# Designing a minibinder against a phage tail assembly chaperone-like protein

The target is a phage tail assembly chaperone-like domain-containing protein from Pseudomonadota.

Target sequence: MQIAKIKDNKVEAIGEHRALFPNTSFPASGPPADWMTQNSVLPVTVFRPYNGLTEKSTSVDPYIEDGAVYLHKIEALDDSQKAAAQTAKDNATAEKAREERNRRLTETDWMANSDVTMTDAWKTYRQALRDITKHSNWPNLKVPDIGGAGDNDWPVKPS

Starting binder: MKPPEIQAALDKLSREDLERIRAEFAKEPGGDNPELFLSNDIVPASFEALTDFLAKHGITDIPDADYLYAIHYYVDELLAQQ

Predicted structure:
């Protein structure tokens, strides 16, 4: 477990707990919480959520926040960086959306290769899939949230 | 859940479980790049299987999709250390 020794509300040292305390026996699960409090030790946390369209993670000197030591600071992007992040996201989303469109088209290819006449509803559905790149939200097509609520920008299969 | 708690739970996962998490992210458009598949305040329905799997391993009360993408980054780091 990566831990930090704290002195005067500052990070004094960082390391693996056995390396920092070589004369201490620890449980297999690591240092107990009571021991960490008694010895002025905090966990080192590299996990730090941020919104990559508006923010970036920058390596910084260790600091204390909310009972943990962090090695990264979340900073706002400037307008040029936001534009670049949005462009990169749109390009990746477009690639994945084309893959999903192709998958949905392929699901219906049996209709084109069978004696069954394709209905006008299915022709309209397939044409809407072919035209999906013309959708006003392209490439950021809305999908339902968990529980099925919210907008759906993808064409809906005929009944 | 807070970042130190989530990290502690992820540190306990097997390589197989970590690879399962990475595979679930690859299903979402742009999801194979955590920096590029960035969310709003809503977790997409396409991640229901992922959130169920995380809950099975004690990772619950995920506030938004930015937490899911931070999980993806950390899982990639854990897998790279092996």
């Amino acid at each position: 477990m990566q831990i930090a020794k704290i002195k005067d509300n500052k990070v004094e040292a960082i390391g693996e707990h056995r390396a920092l305390f070589p004369n201490t026996s620890f449980p297999a699960s690591g240092p107990p919480a009571d021991w960490m409090t008694q010895n002025s030790v905090l966990p080192v946390t590299v996990f730090r959520p941020y919104n990559g369209l508006t923010e970036k993670s920058t390596s910084v000197d260790p600091y204390i926040e909310d009972g943990a030591v962090y090695l990264h600071k979340i900073e706002a992007l400037d307008d040029s960086q936001k534009a670049a992040a949005q462009t990169a996201k749109d390009n990746a989303t477009a690639e994945k959306a084309r893959e999903e469109r192709n998958r949905r088209l392929t699901e219906t290819d049996w209709m084109a290769n069978s004696d069954v006449t394709m209905t006008d509803a299915w022709k309209t559905y397939r044409q809407a899939l072919r035209d999906i790149t013309k959708h006003s939200n392209w490439p950021n097509l809305k999908v339902p949230d968990i529980g099925g609520a919210g907008d759906n920008d993808w064409p809906v299969k005929p009944s | 859940m807070k970042p130190p708690e989530i990290q502690a739970a992820l540190d306990k996962l097997s390589r197989e479980d970590l690879e399962r998490i990475r595979a679930e992210f690859a299903k979402e458009p742009g999801g194979d790049n955590p920096e590029l598949f960035l969310s709003n305040d809503i977790v997409p329905a396409s991640f229901e299987a992922l959130t169920d799997f995380l809950a099975k391993h004690g990772i619950t009360d995920i506030p938004d999709a930015d937490y899911l993408y931070a999980i993806h980054y950390y899982v990639d780091e854990l897998l790279a250390q092996q």

All structures and binding effects described here are computed, not measured.

## Trial 1: L36Q/L38V/A70W/E77M

The binder's loop residues L36 and L38 rest on the target, the first on A88 and A92, the second on G52, L53 and K89. On binder helix 4, A70 meets target F47 and P49, and E77 grazes V46. Mutating all four brings a large predicted loss. No reliable complex emerges, so the cause cannot be located.

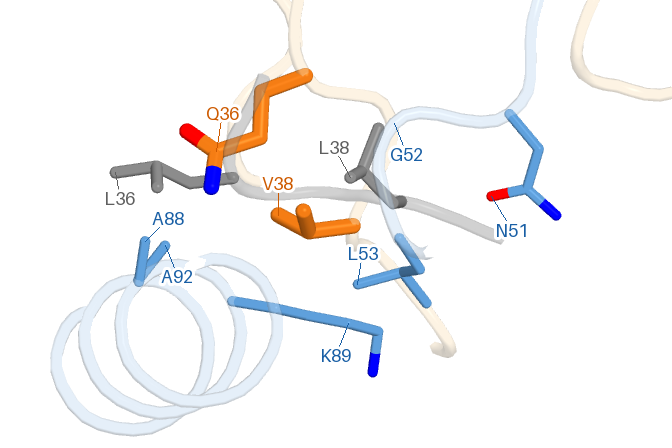
Binder L38V and L36Q near target G52, L53, A88, K89 and A92, with old side chains gray, new ones orange and target residues blue. Throughout, dashed lines are the polar contacts of just the one model drawn; the description keeps to bonds found in a majority of the models.

## Trial 2: P4Q

P4, on binder helix 1, lies against target T45 and A68. With glutamine here, predicted binding is sharply reduced. The binder has no dependable placement, perhaps because a flexible, polar side chain suits this patch less well than a ring.

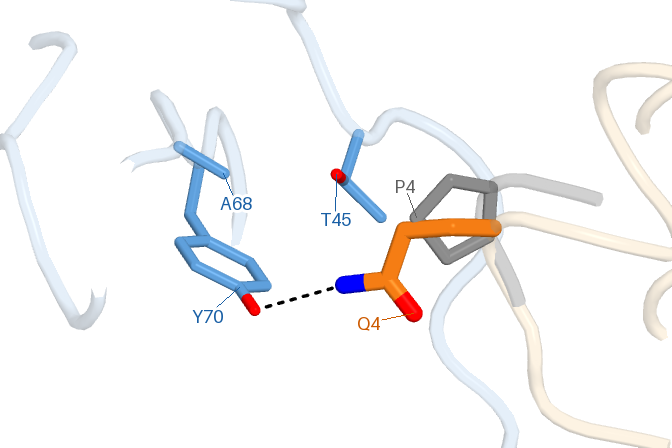
P4Q beside target T45, A68 and Y70.

## Trial 3: P3W/P4Y/A26W/I42R

Binder P3 touches target F47 and P49, and P4 touches T45 and A68, while A26 and I42 have no lasting contact. The predicted effect of enlarging all four is strongly negative. Crowding is possible, but the structure is too uncertain to show it.

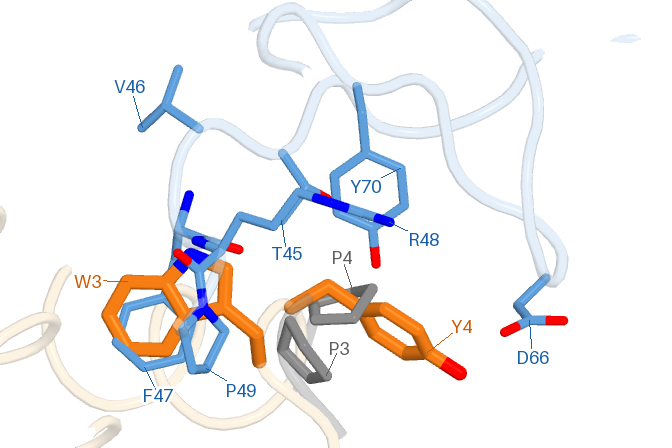
P4Y and P3W overlaid on the earlier pose, near target T45, F47 and P49.

## Trial 4: A70V

Valine replaces the binder's small A70, which sits against target F47 and P49. This is predicted to be highly deleterious, and leaves no credible pose. Space may be tight here, and valine's branched side chain also favors a helix less than alanine does.

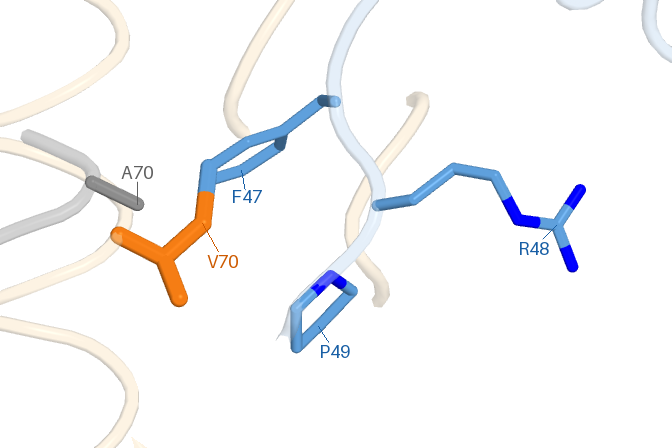
A70V beside target F47, R48 and P49.

## Trial 5: Q7E/G30P/E35Q/I42L

Binder Q7 hydrogen-bonds to the target backbone at V44, V46 and F47, and leans on T45 and F47. G30 only brushes target A92 and K96, while E35 and I42 lack stable contacts. The variant is far less likely to bind, by the model, and its placement is unresolved. Glutamate lacks glutamine's hydrogen-bond donor, which may contribute.

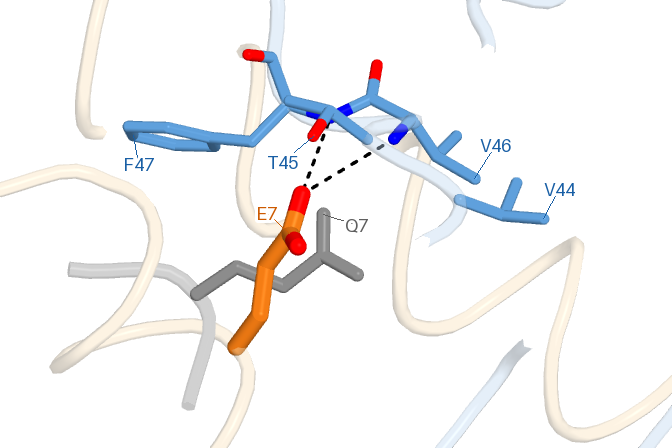
Q7E beside target V44 to F47.

## Trial 6: E48Q/D66E/A70V/Y73H

Binder D66 contacts target Y50 and N51, A70 contacts F47 and P49, Y73 skims Y50, and E48 has no steady partner. A large predicted loss follows, without a trustworthy pose. A70V had that effect alone, so little is learned about the others.

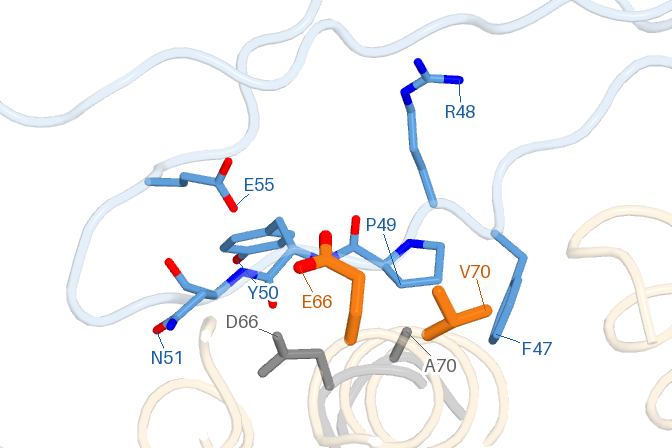
D66E and A70V overlaid on the earlier pose, near target F47, P49, Y50 and N51.

## Trial 7: Q7E/P29F/I42L/D66E

These mutations replace binder Q7, with its bonds to the target backbone, P29 on target K96, D66 on Y50 and N51, and the unengaged I42. Predicted binding is greatly reduced, and no clear complex forms. Q7E, I42L and D66E all appeared in earlier losses, but none has been isolated.

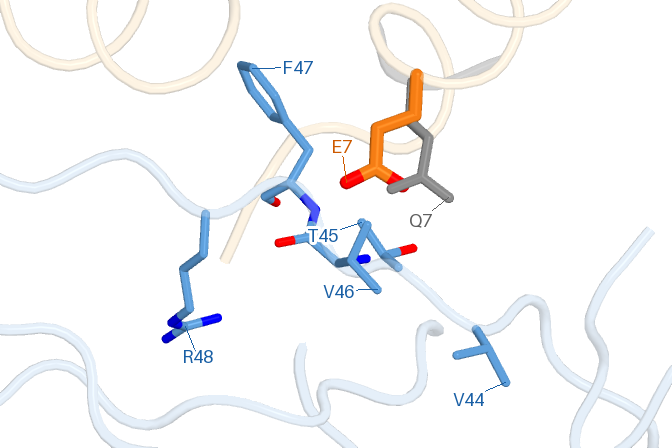
Q7E overlaid on the earlier pose, along target V44 to R48.

## Trial 8: Q7T/A70E/Y73L/E77W

Binder Q7 and A70 both contact target F47, while Y73 and E77 lie at the margins, by Y50 and V46. The predicted effect is strongly negative, with no settled pose. Threonine may be too short to reach the target backbone, and glutamate puts a charge against nonpolar rings; either could matter.

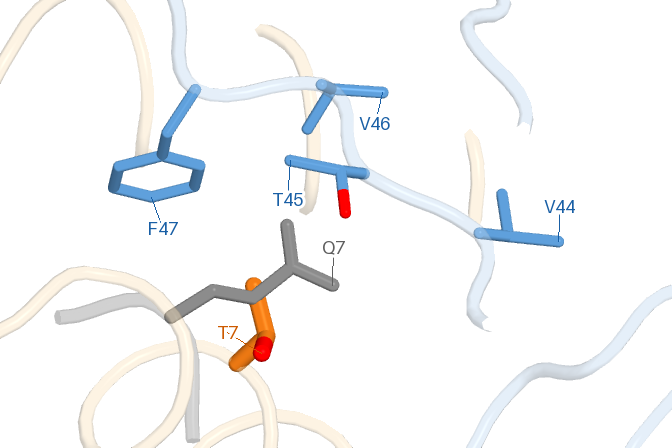
Q7T beside target V44 to F47.

## Trial 9: L38S

Serine replaces binder L38, which lies on target G52, L53 and K89. The mutation is predicted to be roughly neutral, so the starting binder remains the working design. The pose shifts and S38 finds no regular partner, suggesting that the leucine's contacts are dispensable.

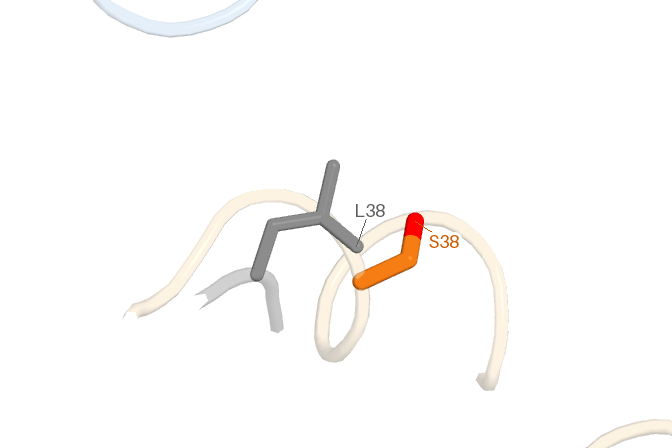
L38S with the old binder laid onto the new pose, where no target residue is near enough to draw.

## Trial 10: D66N

Binder D66, against target Y50 and N51, becomes its uncharged amide counterpart. Predicted binding is improved, and this becomes the working design.

N66 keeps the same partners. Elsewhere, the backbone of binder G30 gains a hydrogen bond to target E99, while L38 leaves G52 and L53. A plausible reason for the gain is that a neutral side chain costs less to shield from water than a charged one.

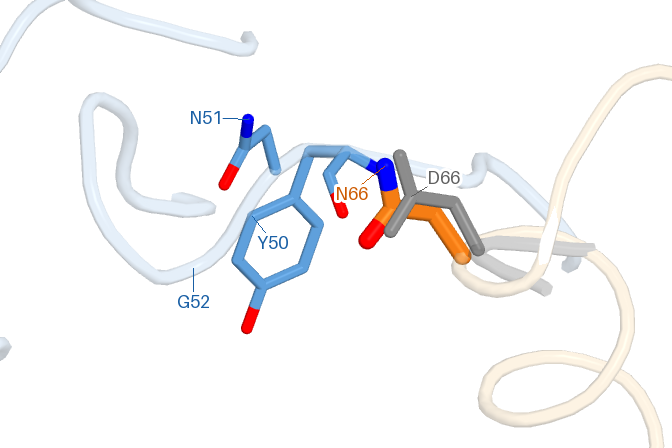
D66N beside target Y50, N51 and G52.

## Trial 11: Q7Y

Tyrosine takes the place of binder Q7, still bonded to the target backbone at V44, V46 and F47. The result is a large predicted loss, with no convincing pose. In these surroundings, the ring may not fit where the slimmer amide did.

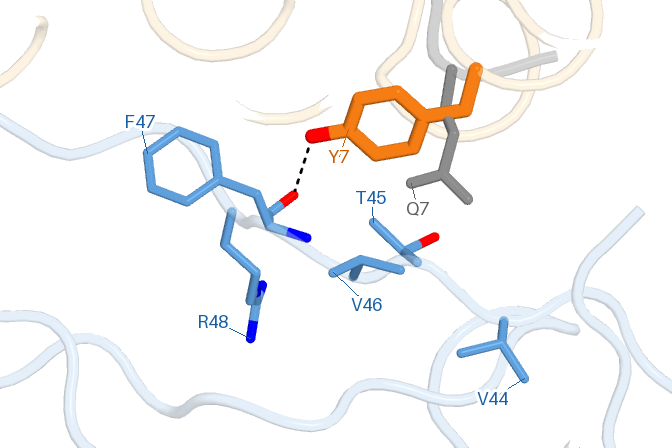
Q7Y beside target V44 to R48.

## Trial 12: P4Y/Q7Y/Y73R/E77M

On binder helix 1, P4 touches target T45 and A68, and Q7 holds the V44 to F47 backbone. On helix 4, Y73 and E77 now have no consistent contact. Together the mutations give a large predicted gain, and all four enter the working design.

The binder settles into a different pose. Y4 lies on target P43 and A68, while Y7 covers T45, V46 and F47 and hydrogen-bonds to the F47 backbone. R73 and M77 both reach F47, whose ring suits their long side chains. Binder P3 and I6 leave F47, P3 picks up T45, K12 meets target S29, and the G30 bond to target E99 disappears.

Q7Y alone was a predicted loss, so its value depends on its companions. The likely explanation is a joint repacking around F47, for which no single mutation can take credit.

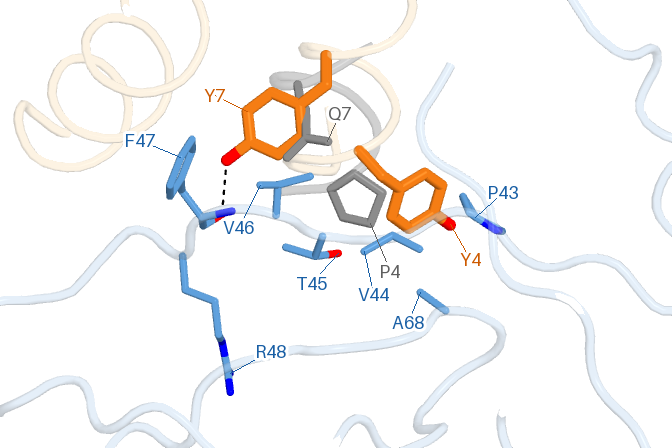
Q7Y and P4Y along target P43 to R48, with A68.

## Trial 13: L38H/N40D/V43S/A49Y

Binder L38 now rests on target Y50, while N40, V43 and A49 make no sustained contact. This variant is more likely to bind, by the model, and becomes the working design.

H38 lies against target L53 and K89, D40 grazes N51, and binder P29 gains target A92. S43 and Y49 remain unengaged. The loop may simply be better seated, though the contributions cannot be separated.

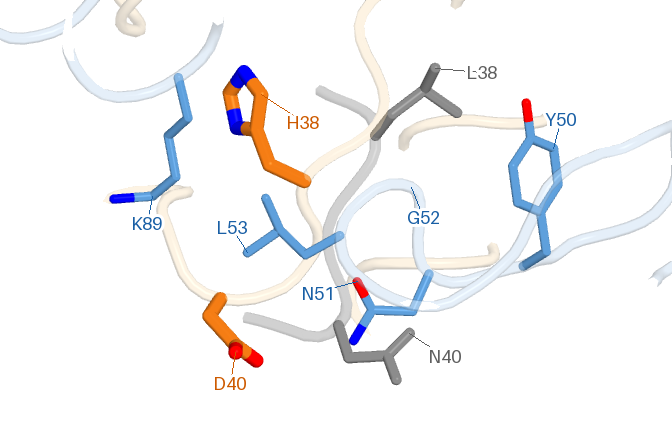
L38H and N40D near target Y50, N51, L53 and K89.

## Trial 14: Y7W/F37K/S39L/A70V

Binder Y7 contacts target T45 and F47, and A70 touches P49. In the loop, F37 rests on target Y50 and pairs backbones with G52, while S39 hydrogen-bonds to N51. Predicted binding is much reduced.

W7 keeps only T45, and K37 and L39 lose their hold. V70 touches F47 as well as P49, and binder Y4 trades target A68 for M1. The lost hydrogen bonds and aromatic packing probably outweigh the added contacts.

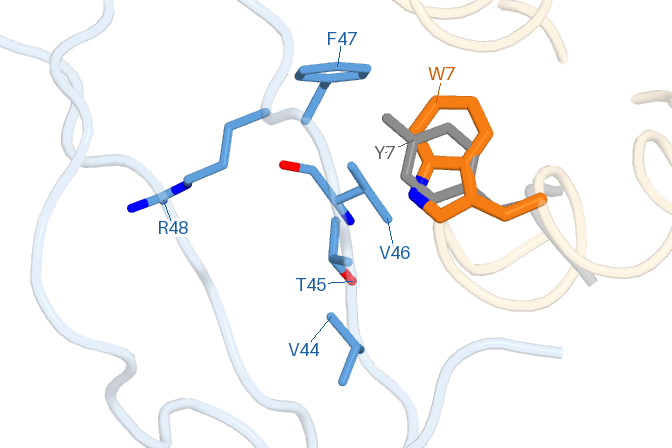
Y7W beside target V44 to R48.

## Trial 15: D11N/E28H/Y67N/R73K

Binder D11 hydrogen-bonds to the backbone of target M1, E28 brushes K96, Y67 touches P49, and R73 lies on F47. The set is predicted to be strongly deleterious.

H28, N67 and K73 keep their partners, but N11 only grazes M1. Binder K12 also loses its bond to target S29, and F37 leaves Y50. Weaker anchoring of helix 1 may contribute, although the contacts do not identify a cause.

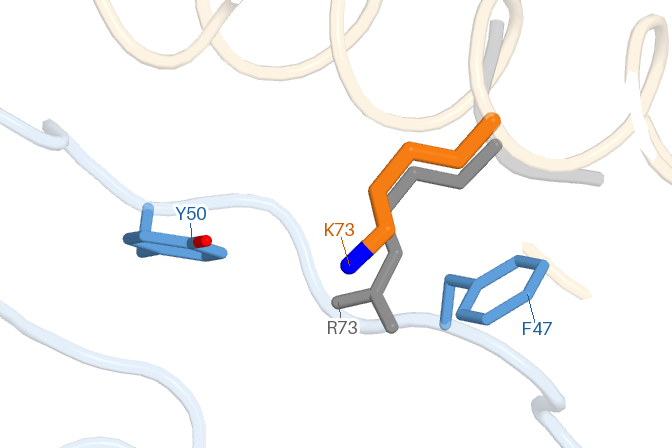
R73K beside target F47 and Y50.

## Trial 16: Y4F/Y7E/F37L/R73P

Binder Y4 sits on target P43 and A68, Y7 and R73 share F47, and F37 engages Y50 and G52. The predicted effect is strongly negative.

F4 moves from A68 to M1, keeps P43 and makes a backbone bond to T45. E7 bonds to the V46 and F47 backbone but no longer packs against F47. L37 scarcely reaches G52, and binder K12 leaves target S29. P73 still touches F47, though proline may distort helix 4. The new hydrogen bonds apparently do not offset these changes.

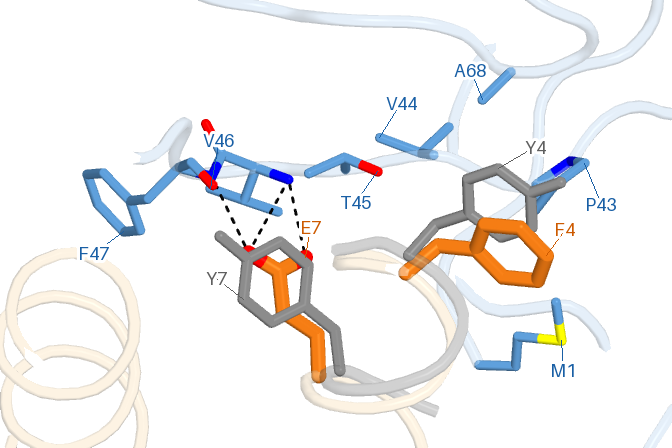
Y7E and Y4F near target M1, P43, T45, V46 and F47.

## Trial 17: Y4F/E28Y/R73M/Y74F

Binder Y4 contacts target P43 and A68, E28 skims K96, R73 meets F47, and Y74 covers V46 and F47. Another large predicted loss results, with no reliable structure to explain it. Every mutation removes a charge or a hydroxyl, so greater hydrophobicity alone does not seem to help.

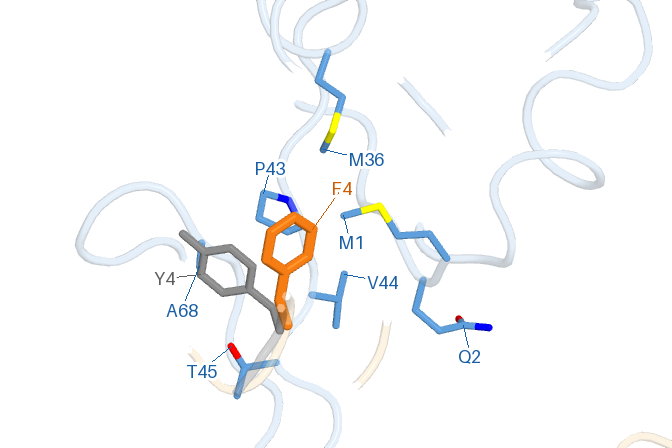
Y4F overlaid on the earlier pose, near target M1, P43, T45 and A68.

## The final design

The best design comes from trial 13 and carries P4Y/Q7Y/L38H/N40D/V43S/A49Y/D66N/Y73R/E77M. Its interface is confidently modelled, and predicted binding is greatly improved over the start.

Final binder: MKPYEIYAALDKLSREDLERIRAEFAKEPGGDNPELFHSDDISPASFEYLTDFLAKHGITDIPDANYLYAIHRYVDMLLAQQ

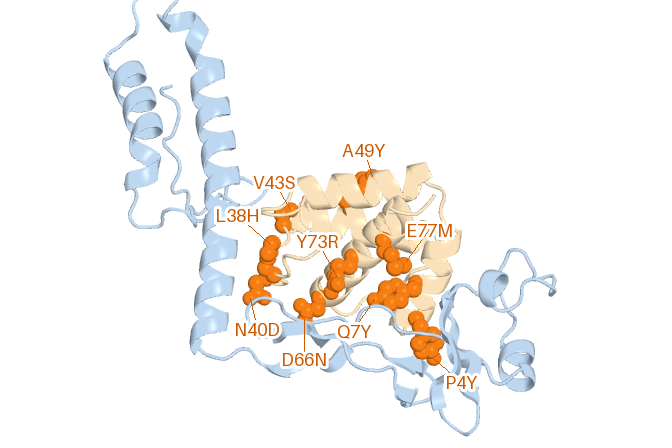
The final complex, with the target pale blue, the binder pale orange and side chains that differ from the start as orange spheres.

## What the target wants

The predictions favor a binder that wraps the target's P43 to L53 stretch, especially F47. Tyrosines at binder positions 4 and 7 cover its beginning, while R73, Y74 and M77 join Y7 around F47. The tyrosines at 4 and 7 are favored together with R73 and M77, not as independent additions. Further along, the model prefers a small alanine at binder position 70, against target P49, and neutral asparagine at 66, against Y50 and N51.

Supporting contacts seem worth keeping, though they were not tested singly. Binder F37 and S39 hold target Y50 to G52, D11 and K12 bond to the target backbone at M1 and S29, and P29 and D41 reach the target helix, with D41 forming a salt bridge to K89. Binder position 38 appears more tolerant.

The clearest changes to avoid are those predicted to be deleterious alone: P4Q, A70V and an unaccompanied Q7Y. Glutamate at 7, phenylalanine at 4 and replacements of F37 also appear only in predicted losses, but always alongside other mutations.